# Fitting a minibinder to a polysaccharide biosynthesis domain

This site posed a problem of mixed chemistry: its helices and loops placed aliphatic and aromatic side chains among charged and polar groups. A binder had to cover the nonpolar surface while compensating any polar groups it cut off from water. The target was a polysaccharide biosynthesis domain-containing protein from Rhabditida, and the binder was a 91-residue minibinder that met it with two helices and a connecting loop.

Target sequence: MSDIATQFNDAQNYINDPNIEIAWAIKASEYSSVHMNILMSVETTKLKLNKFQDDVYKYFREVFPDMDVFEINEVKLKGENKEKWRQFCEHFKETVDDYNFGTMLRIKADGIYDEANTIITQKVIFLAIEGARNIEGINEKFKEKYKLLYNQNNSDGNA

Starting binder sequence: MEELKKEIEELKKYIVGIIINLMQNSDKIKKFNDLVLSKGKNKGYDFSGDDIDDFQRAGHNILVDMEELKKSRKKLRKLRKELEELEKKAS

Computed backbone of the complex, before any changes:
């Protein structure tokens, strides 16, 4: 990591760069790419997203025993399930650090992050749904599809 | 005119802070990706929940700071136009 003085000088140079927002948008897509790199690289059924992952998953399936985690129903999330999800998140307020921070979540588990397949939700909701996608084998099932889609969306980079 | 110049300089300082935070969090994302690519080759490696949590926090902070950067630079362009118009009137 560059030292503070170097970072300050670099930041001063960027204030007037007309392309800086575009440059940072590209860097923000790196976050999405890193999550997909994790899913493509590891045995996802063993992946823990938080030290309280097992607690989150257990309570998730107590509260939502039949919820489909493959595809998010945004209408229900913001409508009929909104209060149920609020109470769910508050359950972890004192346990999960930054429990309500905004986090990107894929709408459909068989796709990658892109504009049509991304929502921002609370961290604990992400832990519940993406954790279930890992534990229940959904992300492992689609690993090869992610590799195909990622190459199509990000041009010819890495194979 | 002096008040506007002061406002512009304060906004520039604020934008510098946003960019520094973006740089720091981007570096965290890059370092974590290096860890993923190196350790993902060792089948059976189990990333800690703390590592994932730190990655998520960096991602959240980038999203917040990108939005704030966009807003702040738009404001800076507006203030600079106002200063330019005042300087034309002063000539």
């Amino acid at each position: 990591m560059s030292d503070i003085a170097t970072q300050f000088n670099d930041a001063q140079n960027y204030i007037n760069d007309p392309n800086i927002e575009i440059a940072w948008a590209i860097k923000a897509s790196e976050y999405s790419s890193v999550h997909m790199n994790i899913l493509m690289s590891v045995e996802t059924t063993k992946l823990k997203l938080n030290k309280f992952q097992d607690d989150v998953y257990k309570y998730f399936r107590e509260v939502f025993p039949d919820m489909d985690v493959f595809e998010i129903n945004e209408v229900k999330l913001k409508g009929e399930n909104k209060e149920k999800w609020r109470q769910f998140c508050e359950h972890f307020k004192e346990t999960v650090d930054d429990y309500n921070f905004g986090t990107m979540l894929r709408i459909k588990a068989d796709g990658i992050y892109d504009e049509a397949n991304t929502i921002i939700t609370q961290k604990v909701i992400f832990l519940a749904i993406e954790g279930a996608r890992n534990i229940e084998g959904i992300n492992e099932k689609f690993k090869e599809k992610y590799k195909l889609l990622y190459n199509q969306n990000n041009s010819d980079g890495n194979a | 005119m002096e008040e506007l110049k002061k406002e512009i300089e304060e906004l520039k300082k604020y934008i510098v802070g946003i960019i520094i935070n973006l740089m720091q969090n981007s570096d965290k994302i890059k370092k974590f990706n290096d860890l993923v690519l190196s350790k993902g080759k060792n089948k059976g490696y189990d990333f800690s929940g703390d590592d994932i949590d730190d990655f998520q926090r960096a991602g959240h902070n980038i999203l917040v700071d990108m939005e704030e950067l966009k807003k702040s630079r738009k404001k800076l362009r507006k203030l600079r136009k106002e200063l330019e118009e005042l300087e034309k009137k002063a000539s």

All complexes were modelled, and the binding outcomes were predicted from them rather than measured. Each trial applied mutations to the working design, the best binder up to that point.

## The binder's two helices and their connecting loop

Trial 1 changed I to H at position 20, F to I at 47, S to E at 48 and R to V at 73. The first three had lain against target F8, against V42 and near K48, respectively. Binder R73 had hydrogen-bonded to the backbone of target I15 and D17, touched I20 and formed a salt bridge with E21.

Predicted binding was about the same, and the starting design was kept. Binder H20 met target Q7, the mutated loop residues made no lasting contact, and binder V73 touched target I20 and E21. The arginine's polar bonds seemed dispensable here, unless other changes offset their loss.

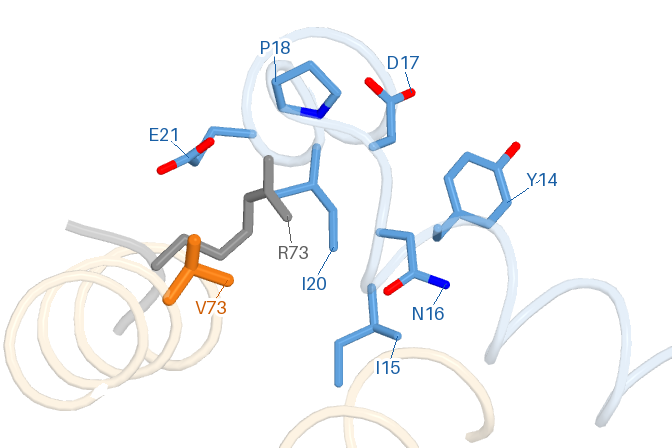
R to V at position 73, with the old side chain in gray, the new one in orange and target residues, including I15, D17, I20 and E21, in blue. These views use one predicted model apiece and draw its polar contacts as dashes; the discussion ignores those that don't recur across predictions.

Trial 2 combined V to K at position 36, F to I at 55 and I to K at 62. Binder V36 had covered target N37 and I38, binder F55 had nestled among target Y31, V34, H35 and I38, and binder I62 had touched target A28.

The modelled interface deteriorated sharply. No reliable pose emerged, so new contacts could not be read. Placing charges against nonpolar surface and removing the aromatic ring were both plausible causes.

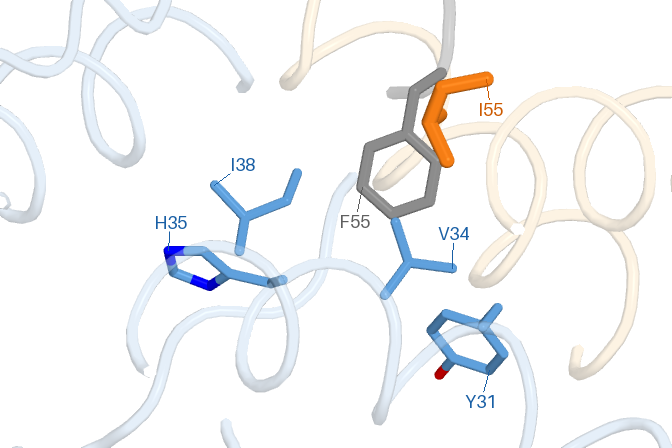
F to I at position 55, beside target Y31, V34, H35 and I38.

In trial 3, the mutations were G to N at position 49, R to H at 57 and L to W at 63. The glycine had skirted the target loop from K48 to K51, the arginine had paired with target D98 near the like-charged K123, and the leucine had grazed target M104.

This was a poorer predicted binder. Its placement was too uncertain for contacts to explain why.

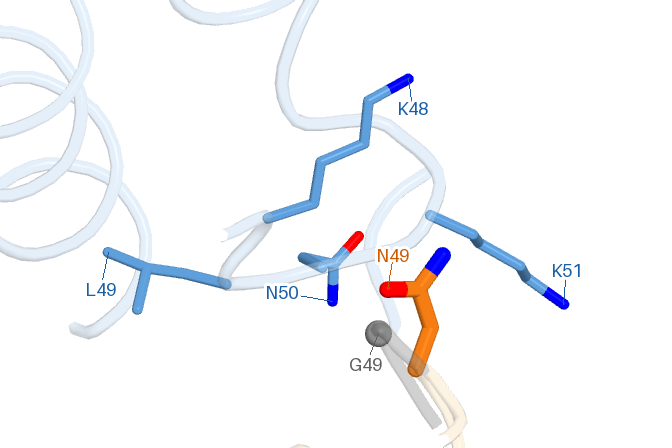
G to N at position 49, by target K48, L49, N50 and K51.

Trial 4 changed I to R at position 19, D to T at 46 and R to K at 73. Binder I19 had rested on target A11 and Y14, binder D46 had brushed target K46, and binder R73 had bonded to the target's backbone and E21.

Predicted binding was weaker, and the model gave no dependable pose. A charge at the nonpolar contact of position 19 was a reasonable suspect, although it was not tested alone.

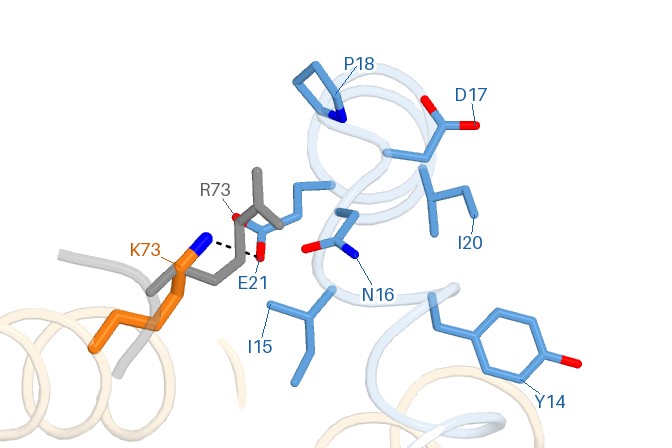
R to K at position 73, near target I15, D17, I20 and E21.

## Along the binder's second helix

Trial 5 made a single mutation, Q to I at position 56, where the glutamine had lain against target F126.

The modelled interface improved, and this became the working design. Isoleucine kept the contact with target F126, while binder M23 gained one with target A11. A hydrocarbon side chain probably suited the aromatic neighbor better than an amide, which is costly to take out of water.

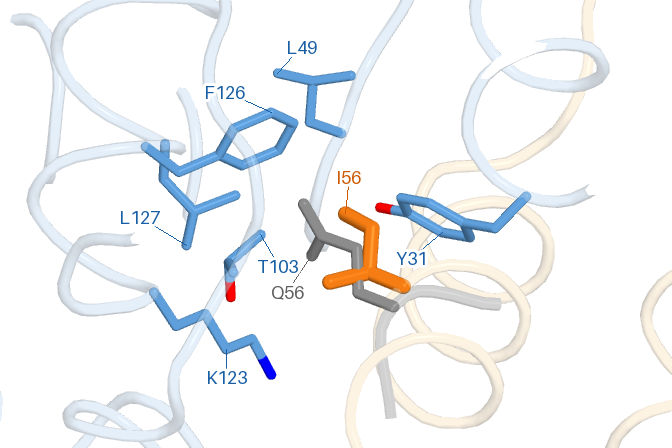
Q to I at position 56, among target Y31, L49, K123, F126 and L127.

Trial 6 changed Q to R at position 24, N to L at 33 and R to V at 73. The glutamine had hydrogen-bonded to target Q7, and the asparagine to target N37 while touching V34. The arginine had engaged the backbone of target Y14, I15 and D17, along with I20 and E21.

Predicted binding was much weaker. The polar bonds at all three positions disappeared, leaving binder L33 on target V34 and binder V73 on target I20. Since the same valine had been tolerated in trial 1, suspicion fell more on positions 24 and 33.

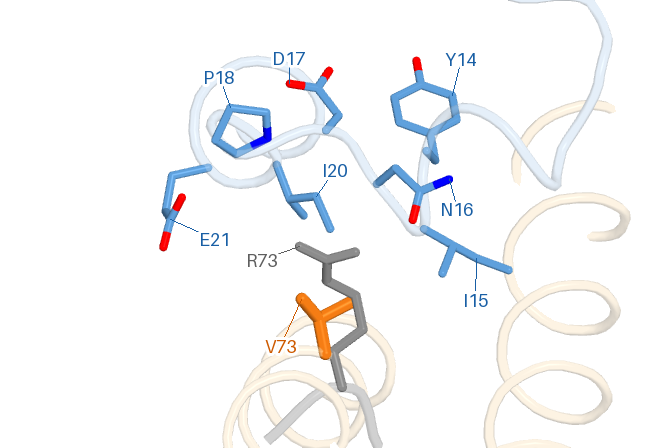
R to V at position 73, alongside target Y14, I15, D17, I20 and E21.

Trial 7 brought G to E at position 59, M to F at 66 and R to N at 73. Binder G59 had only just reached target Y31, binder M66 had covered target W24, A25 and A28, and binder R73 had held the bonds described above.

The result was a poorer predicted binder. The glutamate met target M104, the phenylalanine lay on target E21, W24 and A25, and the asparagine made only glancing contact. Binder F55 lost touch with target Y31 and I38, suggesting that the combination disturbed the central packing.

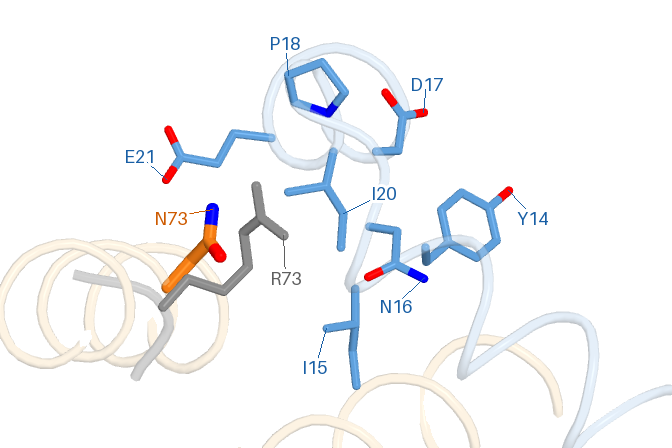
R to N at position 73, facing the target stretch from Y14 to E21.

Trial 8 changed only I to D at position 52, whose side chain had sat against target L47 and L49.

Predicted binding fell steeply. Aspartate merely skimmed target L49 and N50, and binder F32 and M66 lost contact with target I38 and A28, respectively. The leucine patch apparently needed a nonpolar partner, which a short, charged side chain could not supply.

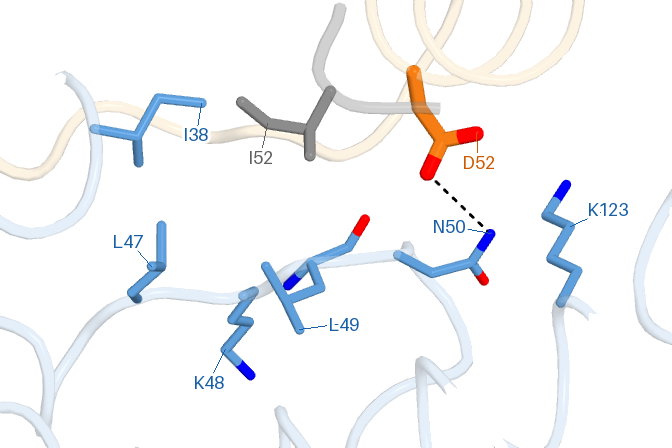
I to D at position 52, near target I38, L47, L49 and N50.

## The target's N-terminal helix and loops

Trial 9 changed K to Q at position 12, V to F at 16, G to P at 49 and I to M at 52. The lysine had touched target I15, and the valine target F8, Q12 and I15. The glycine had bordered the target loop from K48 to K51, and the isoleucine had covered target L47 and L49.

Predicted binding was stronger, and all four mutations entered the working design. Binder P49 settled against target K48, N50 and K51, while binder M52 spanned target I38, L47, K48 and L49. Binder F16 met target A11 and I15, the latter only grazed by binder Q12. Fuller coverage of the loop was a likely reason, though no mutation was isolated.

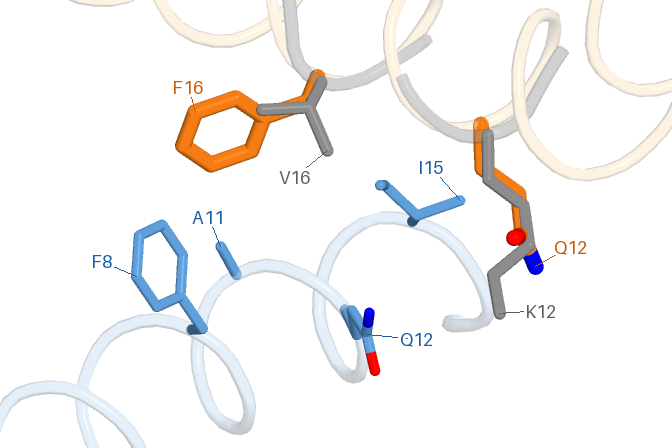
V to F at position 16 and K to Q at position 12, opposite target F8, A11, Q12 and I15.

Trial 10 combined I to L at position 15, N to L at 42 and R to Y at 73. The first two residues had lightly touched target I15 and S41, respectively. The arginine had bonded to target E21 and the backbone of I15 and D17.

The modelled interface held about level, and the working design stayed. Neither leucine gained a firm contact. Tyrosine lost the salt bridge but still touched target I20 and bonded to the D17 backbone, again suggesting that arginine was replaceable.

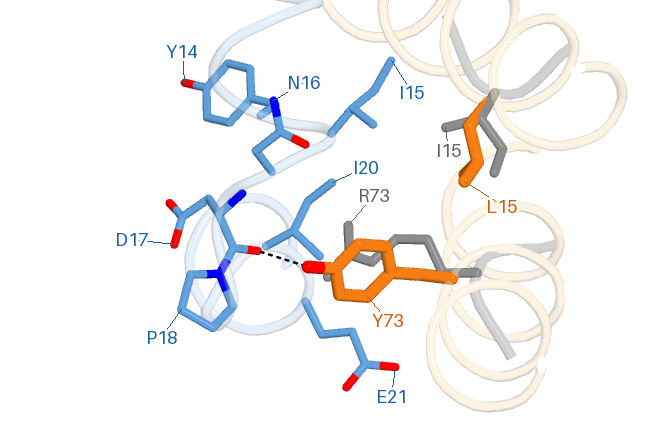
R to Y at position 73 and I to L at position 15, with target I15, D17, I20 and E21.

Trial 11 changed F back to V at position 16, K to R at 30 and Y to F at 45. Binder F16 had touched target A11 and I15, binder K30 had stood near the like-charged target K27, and binder Y45 had lacked a consistent partner.

This was a better predicted binder and became the working design. Valine fitted among target F8, A11, Q12 and I15, binder R30 made no persistent contact, and binder F45 brushed target V42. A snugger fit at position 16 or less repulsion at 30 may have helped, so the phenylalanine may simply have been carried along in trial 9.

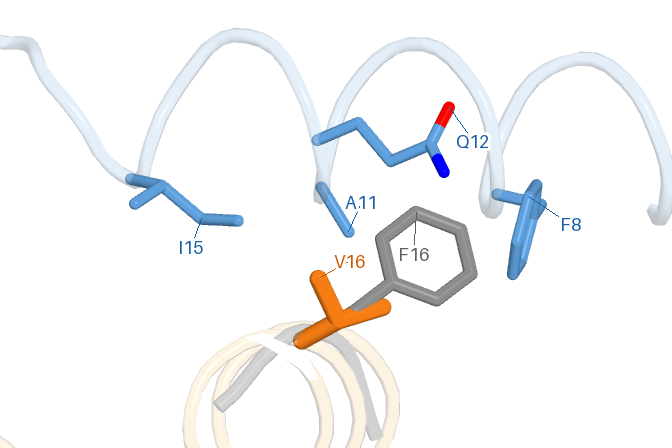
F to V at position 16, against target F8, A11, Q12 and I15.

## Around target D98 and K123

Trial 12 tested R to Q at position 57 alone. The arginine had formed a salt bridge with target D98 while lying close to the positive K123.

Predicted binding was essentially unchanged, and the mutation was not kept. Glutamine gave up the bridge and hydrogen-bonded to target K123. Lost attraction may have been balanced by the new bond and relief from repulsion.

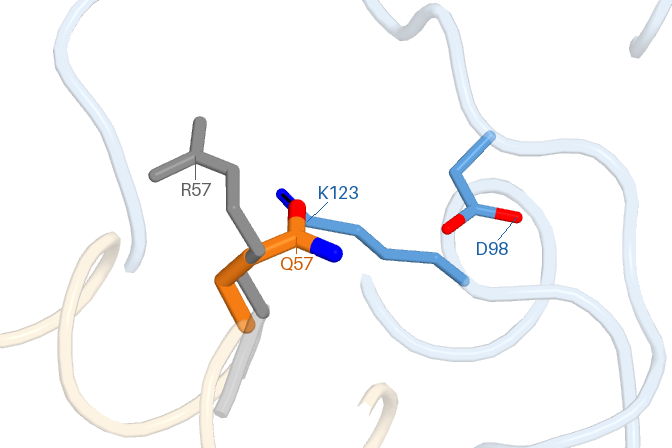
R to Q at position 57, with target D98 and K123.

Trial 13 changed L to V at position 37, D to G at 53, R to M at 57 and R to P at 80. The leucine had grazed target N37, and the aspartate had hydrogen-bonded to target N50 and paired with K123. The arginines had engaged target D98 and N16, respectively.

The modelled interface deteriorated. Binder G53 bonded to target L49 through the backbone, binder M57 touched target D97, and positions 37 and 80 had no stable partners. Lost polar bonds could have contributed, as could proline's tendency to disrupt a helix.

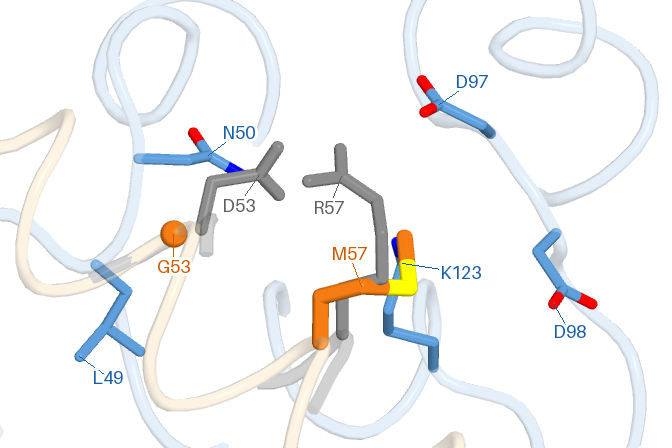
D to G at position 53 and R to M at position 57, near target L49, N50, D97, D98 and K123.

Trial 14 combined L to R at position 37, I to M at 56, R to Q at 57 and I to W at 62. In that order, the old residues had brushed target N37, covered L49 and F126, paired with D98 and rested on A28.

The set was predicted to diminish binding greatly. Binder M56 touched target H35 and F126 but left L49, and binder W62 spread over target W24, K27 and A28. The other two made little contact. Because glutamine at 57 had been neutral alone, altered packing at 56 or excess bulk at 62 seemed likelier causes.

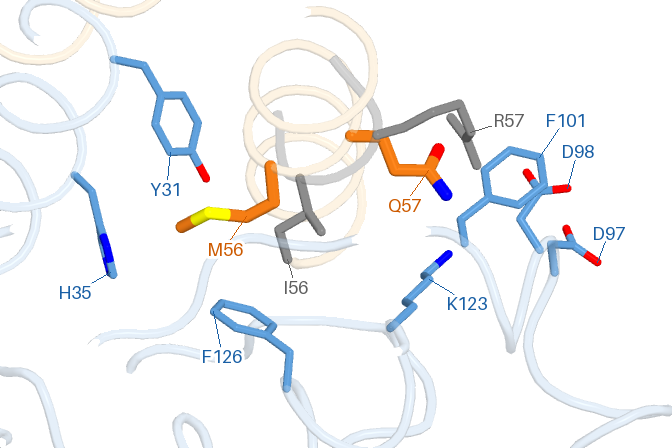
I to M at position 56 and R to Q at position 57, among target H35, D98, K123 and F126.

## The target helix from W24 to I38

Trial 15 changed F to W at position 55, L to I at 63 and M to F at 66. The phenylalanine had contacted target Y31, V34, H35 and I38, the leucine target M104, and the methionine target W24 and A25.

This was a far poorer predicted binder. Binder W55 bonded to the backbone of target Y31 and reached F126 but lost I38. The other two positions kept their partners, with binder F66 adding target E21. The larger rings may have fitted badly, and phenylalanine at 66 had also featured in the decline of trial 7.

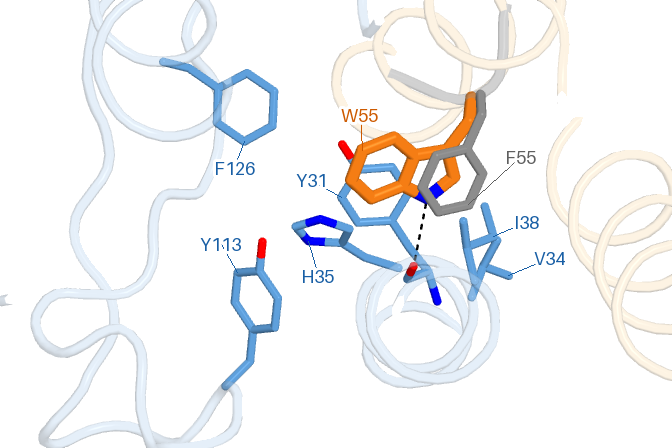
F to W at position 55, surrounded by target Y31, V34, H35, I38 and F126.

Trial 16 changed L to Q at position 22, S to Y at 26, P to D at 49 and F to Y at 55. The first two had touched target W24, the proline target K48, N50 and K51, and the phenylalanine target Y31, V34, H35 and I38.

The modelled interface deteriorated markedly. Binder Q22 stayed on target W24, and binder Y26 bonded to the backbone of target W24 and A28. Binder Y55 bonded to the backbone of target Y31 but lost H35 and I38, while binder D49 lost target K48. The added hydrogen bonds apparently did not repay the lost packing, though no single mutation could be blamed.

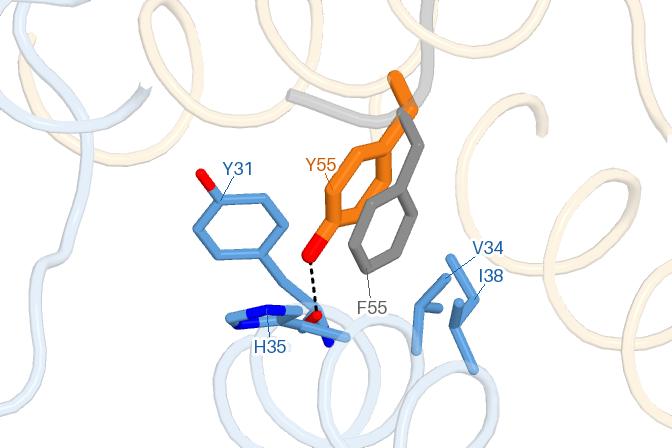
F to Y at position 55, next to target Y31, V34, H35 and I38.

## The whole interface

The best design came from trial 11 and was a far better predicted binder than the start, with a confidently modelled interface. It carried K to Q at position 12, K to R at 30, Y to F at 45, G to P at 49, I to M at 52 and Q to I at 56.

Final binder sequence: MEELKKEIEELQKYIVGIIINLMQNSDKIRKFNDLVLSKGKNKGFDFSPDDMDDFIRAGHNILVDMEELKKSRKKLRKLRKELEELEKKAS

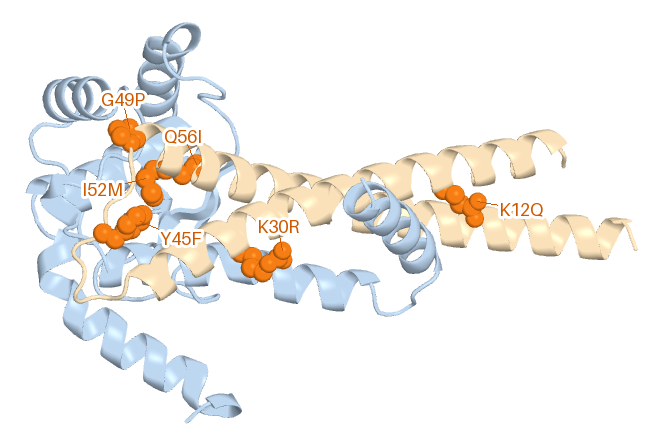
The final complex, with the target in pale blue, the binder in pale orange and side chains that differ from the start as orange spheres.

The predictions favored a nonpolar center on the binder's second helix. The clearest evidence, from single mutations, supported isoleucine at 56 against target F126 and a hydrophobic residue at 52 against target L47 and L49. Grouped mutations gave more tentative support to methionine at 52, proline at 49, valine at 16 and phenylalanine at 55, where every replacement accompanied a large predicted loss. Aliphatic side chains at binder positions 19, 36 and 62 and methionine at 66 also appeared worth keeping.

Among the binder's polar residues, the favored designs retained N33 for target N37 and D53 for target N50 and K123, whereas the salt bridges from positions 57 and 73 could be traded with little predicted change in some designs. The predictions argued against charges on the nonpolar patches and, less directly, against bulkier rings at 55, 62 or 66 and hydrogen bonds gained at the expense of close packing.